# Substitutions in a nanobody against a NUDIX domain-containing protein

Target, a NUDIX domain-containing protein from Paracoccaceae: MPQPDPAIRPRPGAHLQYAALCWRLKAGRVEVLLITSRETGRWLIPRGWPMAGHSPPETARIEAWEEAGVCGTAGSDCIGVYSYAKGRAPESLRLCQVQVYPLAVSRLAKTFPEQHQRRRKWFTPRKAARKVANEGLAALLDRFDPFASPLERATPLETAPPEGHFRISPGTESAHDPL

Starting nanobody, numbered sequentially along the chain: EVQLVESGGGLVQPGGSLRLSCAASGRTFDIDVMAWYRQAPGKGRELVAGIWSEGLTKYADSVKGRFTISRDNAKNTLYLQMNSLRPEDTAVYYCVADDFFSDGDDDDGDGGDGYWGQGTLVTVSS

Folding the sequences together gives this model.
């Protein structure tokens, strides 16, 4: 089973997922790729459960291909975390923490496993932030800069207590990282 | 512009093995992901396994531990070793290779069809 990065720990009681923030440059502009959820048609980014035998960036890359037909290079560092509740009934509702990896897209495939279940579309980061319902994901998209150094992105989180290195949920926790 | 030809299907008893092959020809130099899909009677097509050019693999849960995907990039040939076959593995198996959009022109990412083979039938029955 892939192990989470030691510097990024899941929230207690949360189920872990990995996601790909797929991005490209088009005419000098950064764009990010969103997909629709299968059941409700809401905009989100590709994500999925940990995969045995695969690292978190590999999992994000595989999910991006399966769900969006993305081919490209996944970065090795998590750039943010957000949370959401998953389930159809209150007694089966569970908290999921999503660790997000950047993925520089080189090409979109025409055929991919979920091509008939999901739509995909490019947005500027600000437009993408307005399309998604999850506030944590929106904040992450709005501040996304693929050219920021890993040190600059990580600096605010270095001062957090060890148990809270990446304690991000929808709302206030993720909104305090301007990078 | 890419042609895919599958072979190796047939009738086999439960617990048996088959090895599928898919030879790719034409403009094959930039294929990154190749995959096997299958379609059982009355069902939609489903991913069985995928393999990237550098060797990363992904399997459907239903075949993990029983099937092995591999590719020979020099020969542009994809393989699927199927062991411990079950009746529910009965399907037409298709070889698929990615075809890509031209860069920069497609803001609404509706897929076209990729490159698909004609399929090879695998029947698992006693």
């Amino acid at each position: 089973m892939p192990q989470p990065d030691p510097a990024i720990r899941p929230r207690p009681g949360a189920h872990l997922q990995y996601a790909a923030l797929c991005w490209r440059l088009k005419a000098g502009r950064v764009e990010v790729l969103l997909i629709t959820s299968r059941e409700t048609g809401r905009w989100l980014i590709p994500r999925g459960w940990p995969m045995a035998g695969h690292s978190p960036p590999e999992t994000a890359r595989i999910e991006a291909w399966e769900e969006a037909g993305v081919c490209g290079t996944a970065g090795s560092d998590c750039i943010g975390v957000y949370s959401y509740a998953k389930g159809r009934a209150p007694e089966s509702l569970r908290l999921c923490q999503v660790q997000v990896y950047p993925l520089a897209v080189s090409r979109l495939a025409k055929t991919f496993p979920e091509q008939h279940q999901r739509r995909r579309k490019w947005f500027t980061p600000r437009k993408a932030a307005r399309k998604v319902a999850n506030e944590g994901l929106a904040a992450l998209l709005d501040r996304f800069d693929p050219f920021a150094s890993p040190l600059e992105r990580a600096t605010p989180l270095e001062t957090a207590p060890p148990e809270g290195h990446f304690r991000i949920s929808p709302g206030t926790e993720s909104a305090h990282d301007p990078l | 512009e890419v042609q895919l030809v599958e072979s190796g299907g047939g009738l086999v008893q439960p617990g048996g093995s088959l090895r599928l092959s898919c030879a790719a020809s034409g403009r094959t130099f930039d294929i990154d992901v190749m995959a096997w899909y299958r379609q059982a009677p009355g069902k939609g097509r489903e991913l069985v396994a995928g393999i990237w050019s550098e060797g990363l693999t992904k399997y459907a849960d239903s075949v993990k531990g029983r099937f092995t995907i591999s590719r020979d990039n020099a020969k542009n040939t994809l393989y699927l070793q199927m062991n411990s076959l079950r009746p529910e593995d009965t399907a037409v198996y298709y070889c698929v290779a990615d075809d890509f959009f031209s860069d920069g022109d497609d803001d609404d990412g509706d897929g076209g069809d990729g490159y698909w083979g004609q399929g090879t039938l695998v029947t698992v029955s006693s």

All structures and binding changes here were predicted by computation, and none was observed experimentally.

Mutant 1. In terms of predicted binding, F100->Y/F101->V/D106->G/G111->N was a large improvement over the starting nanobody. In CDR3, Y100 kept phenylalanine's contact with target R107 and added target A109. V101 gave up packing on target K110 but paired its backbone with target L108. G106 remained peripheral, N111 gained a hydrogen bond to target R120, and binder D108 gained a salt bridge to target R119. No single substitution could take the credit, and all four were carried forward as the parent sequence.

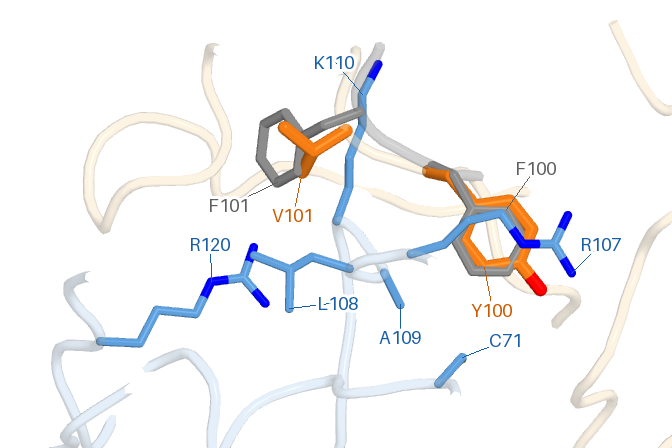
F101->V and F100->Y near target R107, L108, A109 and K110, with old side chains gray, new ones orange and target residues blue. Dashes in these pictures mark polar contacts in a single prediction; some don't hold up in repeat predictions, and the text doesn't count them.

Mutant 2. G106->E/N111->P yielded a binder predicted to grip the target far less firmly than the parent sequence. No reliable pose emerged. Proline could not supply N111's side-chain hydrogen bond to target R120, and both substitutions may have restricted the loop's shape.

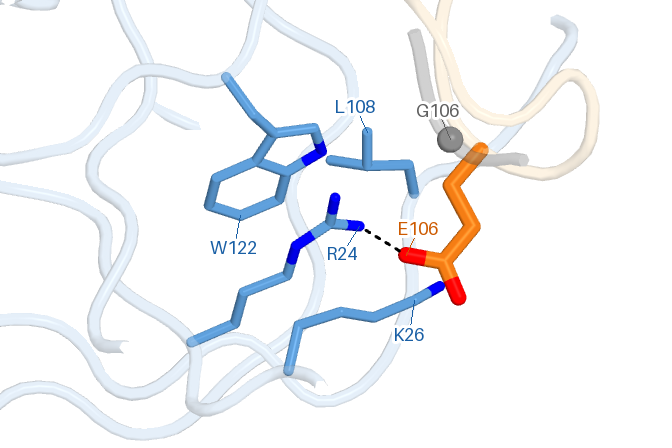
G106->E near target R24, K26, L108 and W122.

Mutant 3. The prediction was that E54->G/D99->A/D108->Y/G112->Q greatly weakened binding. The complex could not be placed with confidence. The three acids removed had formed salt bridges with target R61, K110 and R119, respectively, so lost charge pairing was a likely cause.

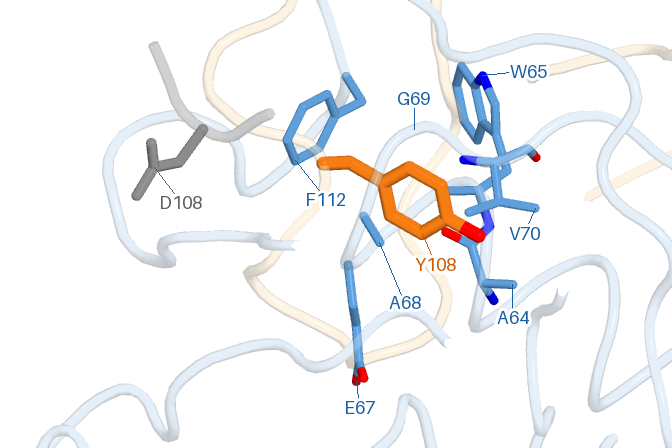
D108->Y, overlaid on the parent's pose, near target W65, E67 and F112.

Mutant 4. For W52->F/E54->D/V101->G, the computed verdict was detrimental. In CDR2, F52 stayed on target W65 but traded target I62 for R61, while D54 preserved the salt bridge to that arginine. G101 lost valine's packing and backbone hydrogen bond with target L108, perhaps because glycine left this stretch too mobile.

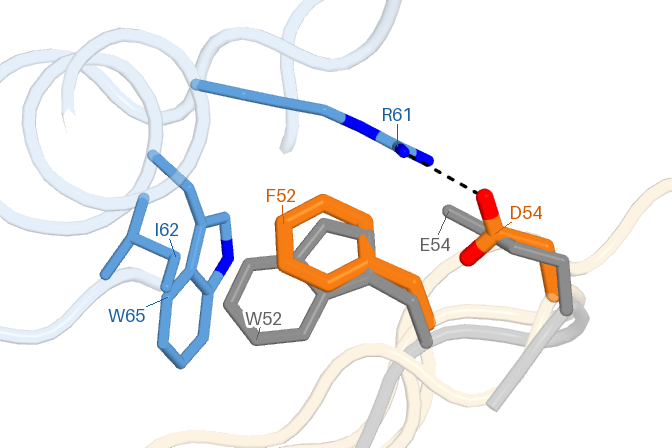
W52->F and E54->D beside target R61, I62 and W65.

Mutant 5. W52->F/E54->D/N111->L behaved in the model as an improved binder and became the parent sequence. F52 lay against target R61, I62 and W65, and D54 kept its salt bridge. L111 exchanged a hydrogen bond to target R120 for nonpolar contact with target F112. Mutant 4 shared both CDR2 substitutions, so the difference between the two lay in keeping V101, adding L111, or both.

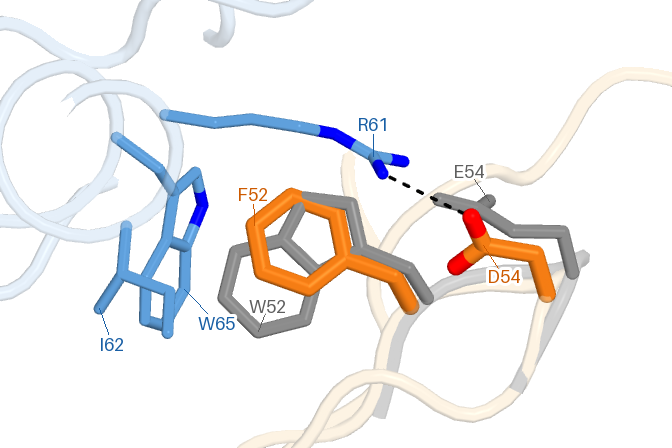
W52->F and E54->D with target R61, I62 and W65.

Mutant 6. F52->W/L111->D produced tighter predicted binding than the parent sequence and replaced it. W52 covered target R61, I62 and W65, just as F52 had, while D111 left target F112 and only grazed target K110. The contacts did not explain the gain, though a broader ring or an extra acid near a basic surface might have helped.

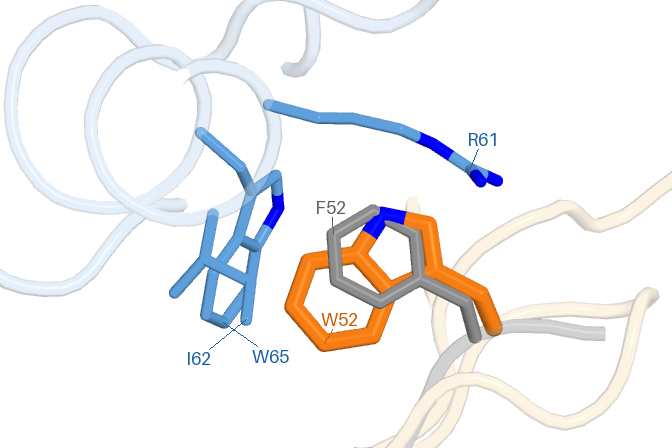
F52->W beside target R61, I62 and W65.

Mutant 7. For modelled binding, D107->L/D108->G was a large step backward, with no trustworthy pose. D107 had rested against target K121, and D108 had formed a salt bridge with target R119. Removing both acids probably made the loop a poorer match for this positively charged strand.

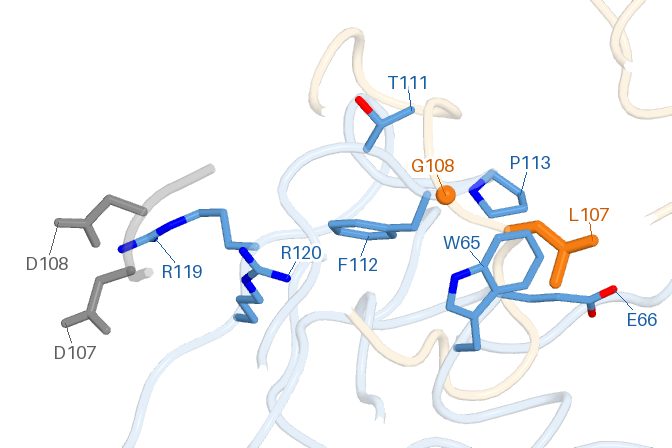
D107->L and D108->G, overlaid on the parent's pose, with target W65, F112, R119 and R120.

Mutant 8. V33->I/W52->F/Y100->W/D113->G gave a binder expected to hold the target much less firmly. I33 added target C71 to its contact with target W65, and G113 gained a backbone hydrogen bond to target T111. However, F52 lost target I62 and W100 lost target A109, which may have outweighed the additions.

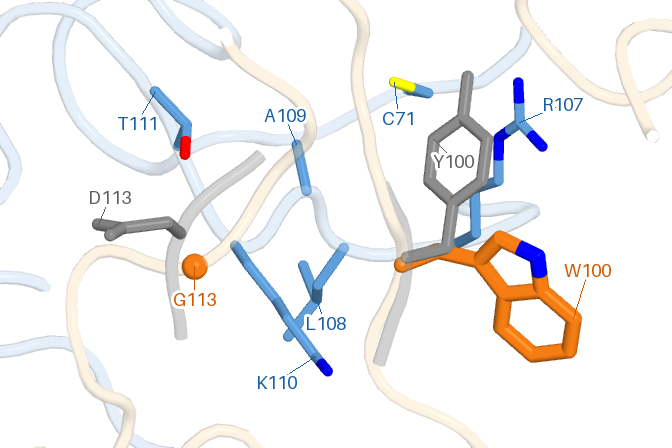
Y100->W and D113->G near target R107, A109, K110 and T111.

Mutant 9. The model suggested that T57->S/D111->Y left binding about unchanged, so the parent sequence stayed. S57 kept the backbone hydrogen bond to target H54. Unlike the aspartate, Y111 packed against target F112, Q115 and R120 and hydrogen-bonded to the backbone of target R118 and R120, while binder W116 lost target T111. A busier interface brought no clear advantage.

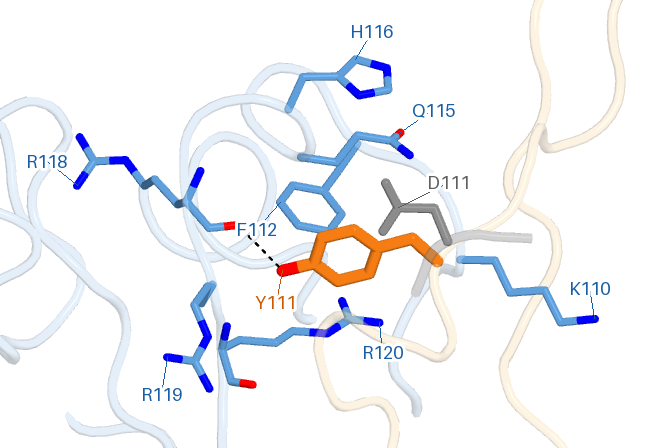
D111->Y among target F112, Q115, R118 and R120.

Mutant 10. The computed verdict on V33->Y/Y100->N/V101->I was strongly detrimental. No dependable pose was found. Tyrosine may have been too bulky where V33 met target W65, and asparagine lacked the ring that Y100 had laid against target R107 and A109.

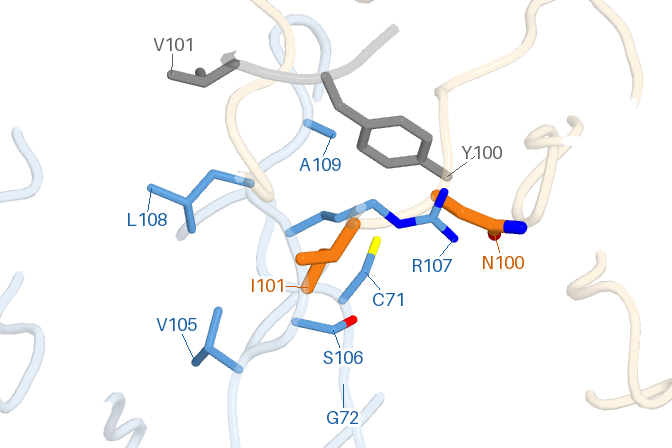
Y100->N and V101->I, overlaid on the parent's pose, near target R107, L108 and A109.

Mutant 11. D30->K/Y100->M/D111->Y behaved as a compromised binder in the prediction. K30 kept the backbone hydrogen bond to target R107 but lost the salt bridge, and M100 only brushed the surface tyrosine had covered. Binder D99 also lost its salt bridge to target K110. Y111 made the same contacts as in the neutral mutant 9, which pointed toward the other two substitutions.

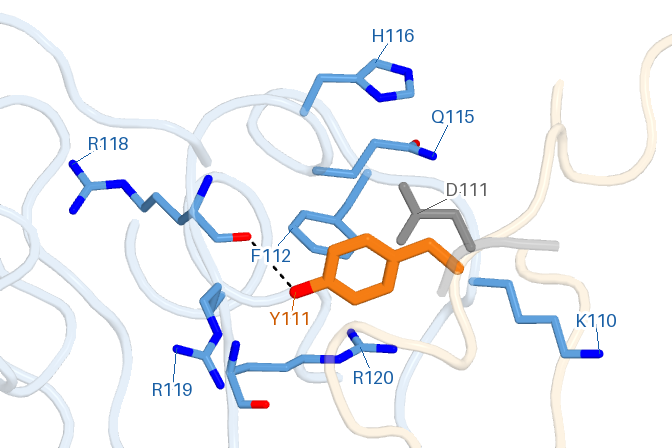
D111->Y near target K110, F112, Q115, R118 and R120.

Mutant 12. Compared with the parent sequence, W52->F/D99->G/G106->D produced far looser predicted binding. F52 lost target I62, and G99 abandoned target K110 for a backbone hydrogen bond to target R107. D106 lost glycine's backbone hydrogen bond to target R120, and neighboring D105 lost bonds to target R24 and W122, suggesting that the loop had shifted.

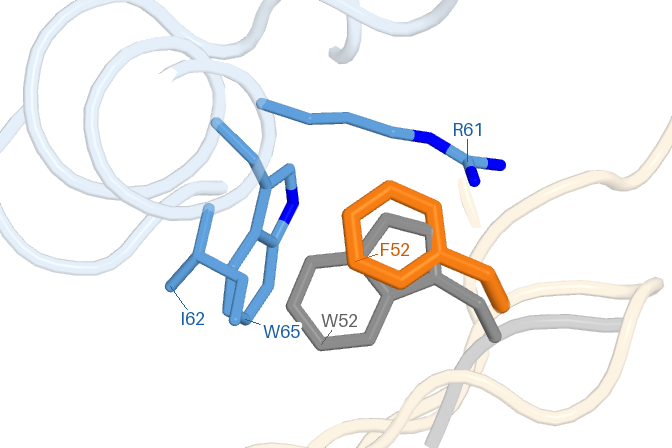
W52->F beside target R61, I62 and W65.

Mutant 13. In predicted binding, D54->S/D113->G was a major step backward, and the pose was uncertain. Serine could not replace D54's salt bridge to target R61. D113 had only skimmed target K110 and T111, but its replacement also featured in mutant 8, so either substitution could have mattered.

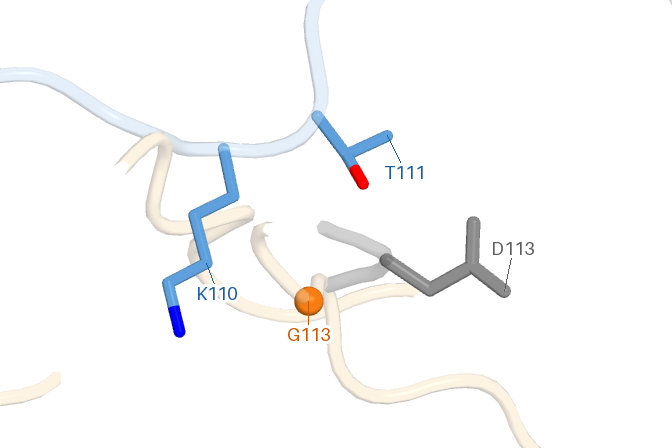
D113->G, overlaid on the parent's pose, near target K110 and T111.

Mutant 14. T57->H/D99->S/D107->V yielded a binder modelled to grip less firmly. H57 and S99 retained backbone hydrogen bonds to target H54 and K110, respectively, but serine lost the packing and salt bridge with that lysine. V107 contacted target W122 instead of K121, and binder D105 and G106 lost bonds to target R24 and R120. Poorer charge pairing again seemed a plausible cause.

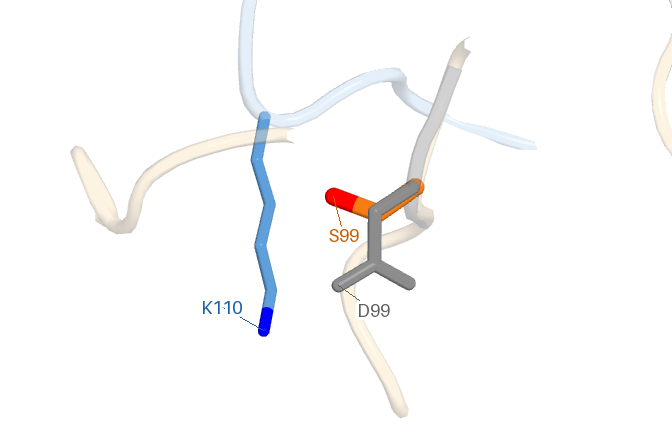
D99->S beside target K110.

Mutant 15. The expectation from the model was that L56->Y/D98->S/Y100->D/D111->N sharply weakened binding. No convincing pose was available to explain it. D98 and D111 had made little contact, so suspicion fell on replacing L56, which had nestled against target E58, R61 and I62, and on losing the Y100 ring.

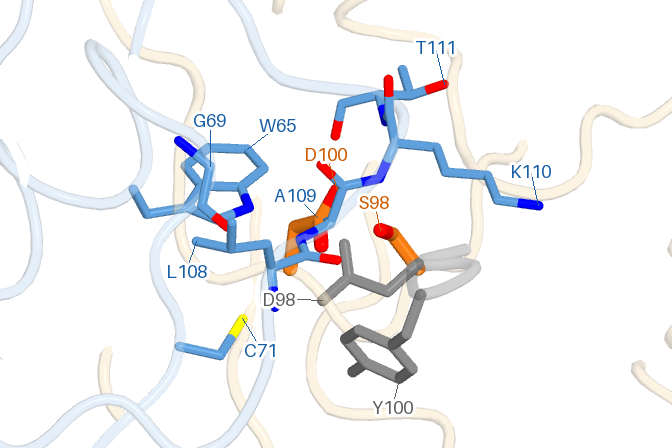
Y100->D and D98->S, overlaid on the parent's pose, near target W65, C71, A109 and T111.

Mutant 16. For V33->I/L56->W/Y100->M/G106->E, the predicted verdict was severely detrimental, with the binding geometry unresolved. Larger side chains at binder positions 33 and 56 may have crowded the target helix bearing I62 and W65. The mutant also lacked the Y100 ring and the flexible G106, whose backbone had bonded to target R120.

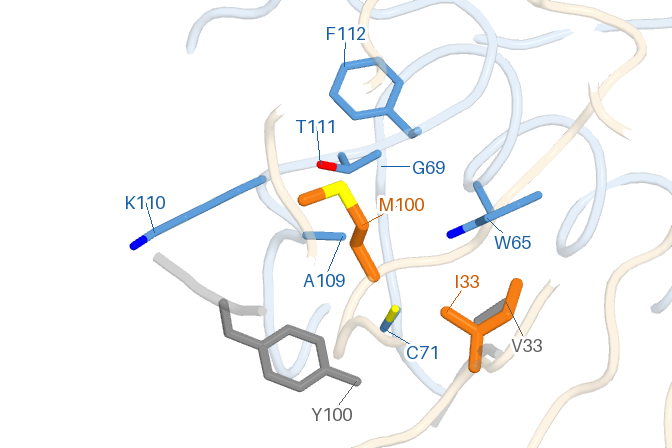
Y100->M and V33->I, overlaid on the parent's pose, near target W65, C71 and A109.

Mutant 17. D105->Y/G112->E behaved computationally as a badly compromised binder. D105 had formed salt bridges with target R24 and K26, plus packing and a backbone hydrogen bond with target W122. Y105 kept none of these, and binder G106 lost its bond to target R120. A new salt bridge from E112 to target K110 apparently could not compensate.

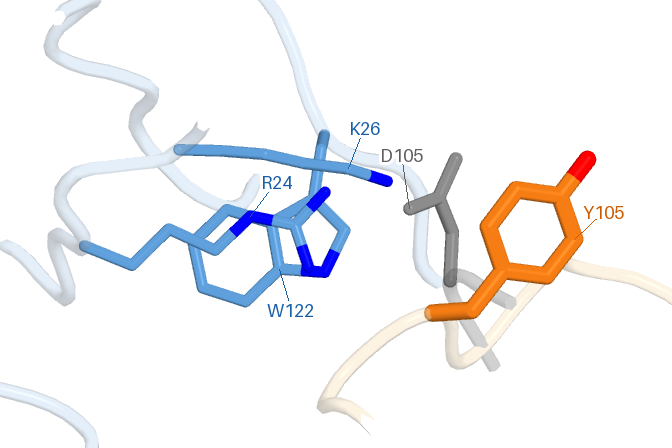
D105->Y near target R24, K26 and W122.

Mutant 18. D98->Y/D99->Q/D105->M/G112->D produced much looser computed binding than the parent sequence. Without a credible pose, the new contacts were unknown. A likely cost was the loss of the charges that had paired D99 with target K110 and D105 with target R24 and K26.

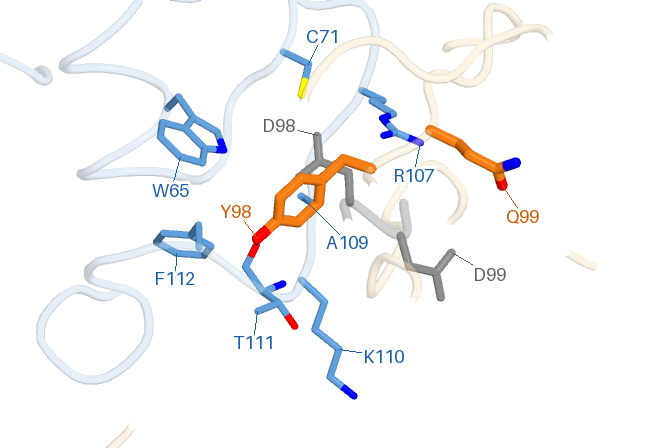
D98->Y and D99->Q, overlaid on the parent's pose, near target W65, R107, K110 and T111.

The best design overall was mutant 6. It differed from the start by E54->D/F100->Y/F101->V/D106->G/G111->D and was predicted to bind far better, with a confidently modelled interface.

Its sequence: EVQLVESGGGLVQPGGSLRLSCAASGRTFDIDVMAWYRQAPGKGRELVAGIWSDGLTKYADSVKGRFTISRDNAKNTLYLQMNSLRPEDTAVYYCVADDYVSDGDGDDGDDGDGYWGQGTLVTVSS

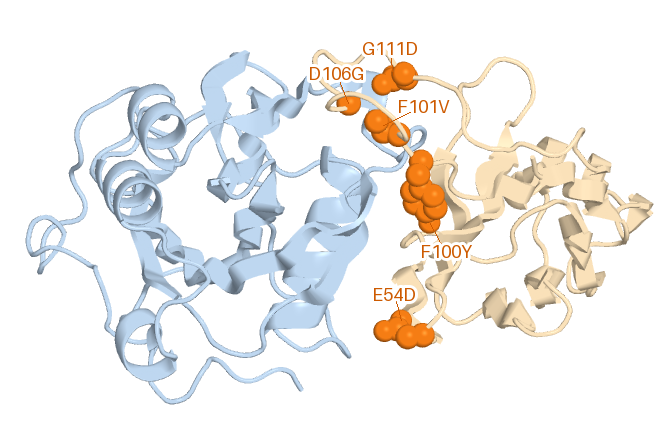
The whole final complex, with the target pale blue, the binder pale orange and side chains that differ from the start as orange spheres.

Because substitutions always came in groups, the lessons for single positions remained inferences. Against the target's helical face, the predictions favored compact V33 on target W65, the broad W52 ring across target R61, I62 and W65, and aliphatic L56 alongside. Salt bridges flanked this patch, from an acid at binder position 54 to target R61 and from binder K58 to target E66.

Along target residues 107 to 110, they favored tyrosine at binder position 100 and valine at 101, with backbone pairing through D99 and V101. The target's basic residues were best met by binder acids: D30 for target R107, D99 for target K110, D105 for target R24 and K26, and D108 for target R119. Glycine suited binder position 106, while 111 accepted quite different side chains. The predictions argued against removing those acids, enlarging binder residues 33 or 56, or replacing Y100, G106 or G112, even when new contacts appeared in return.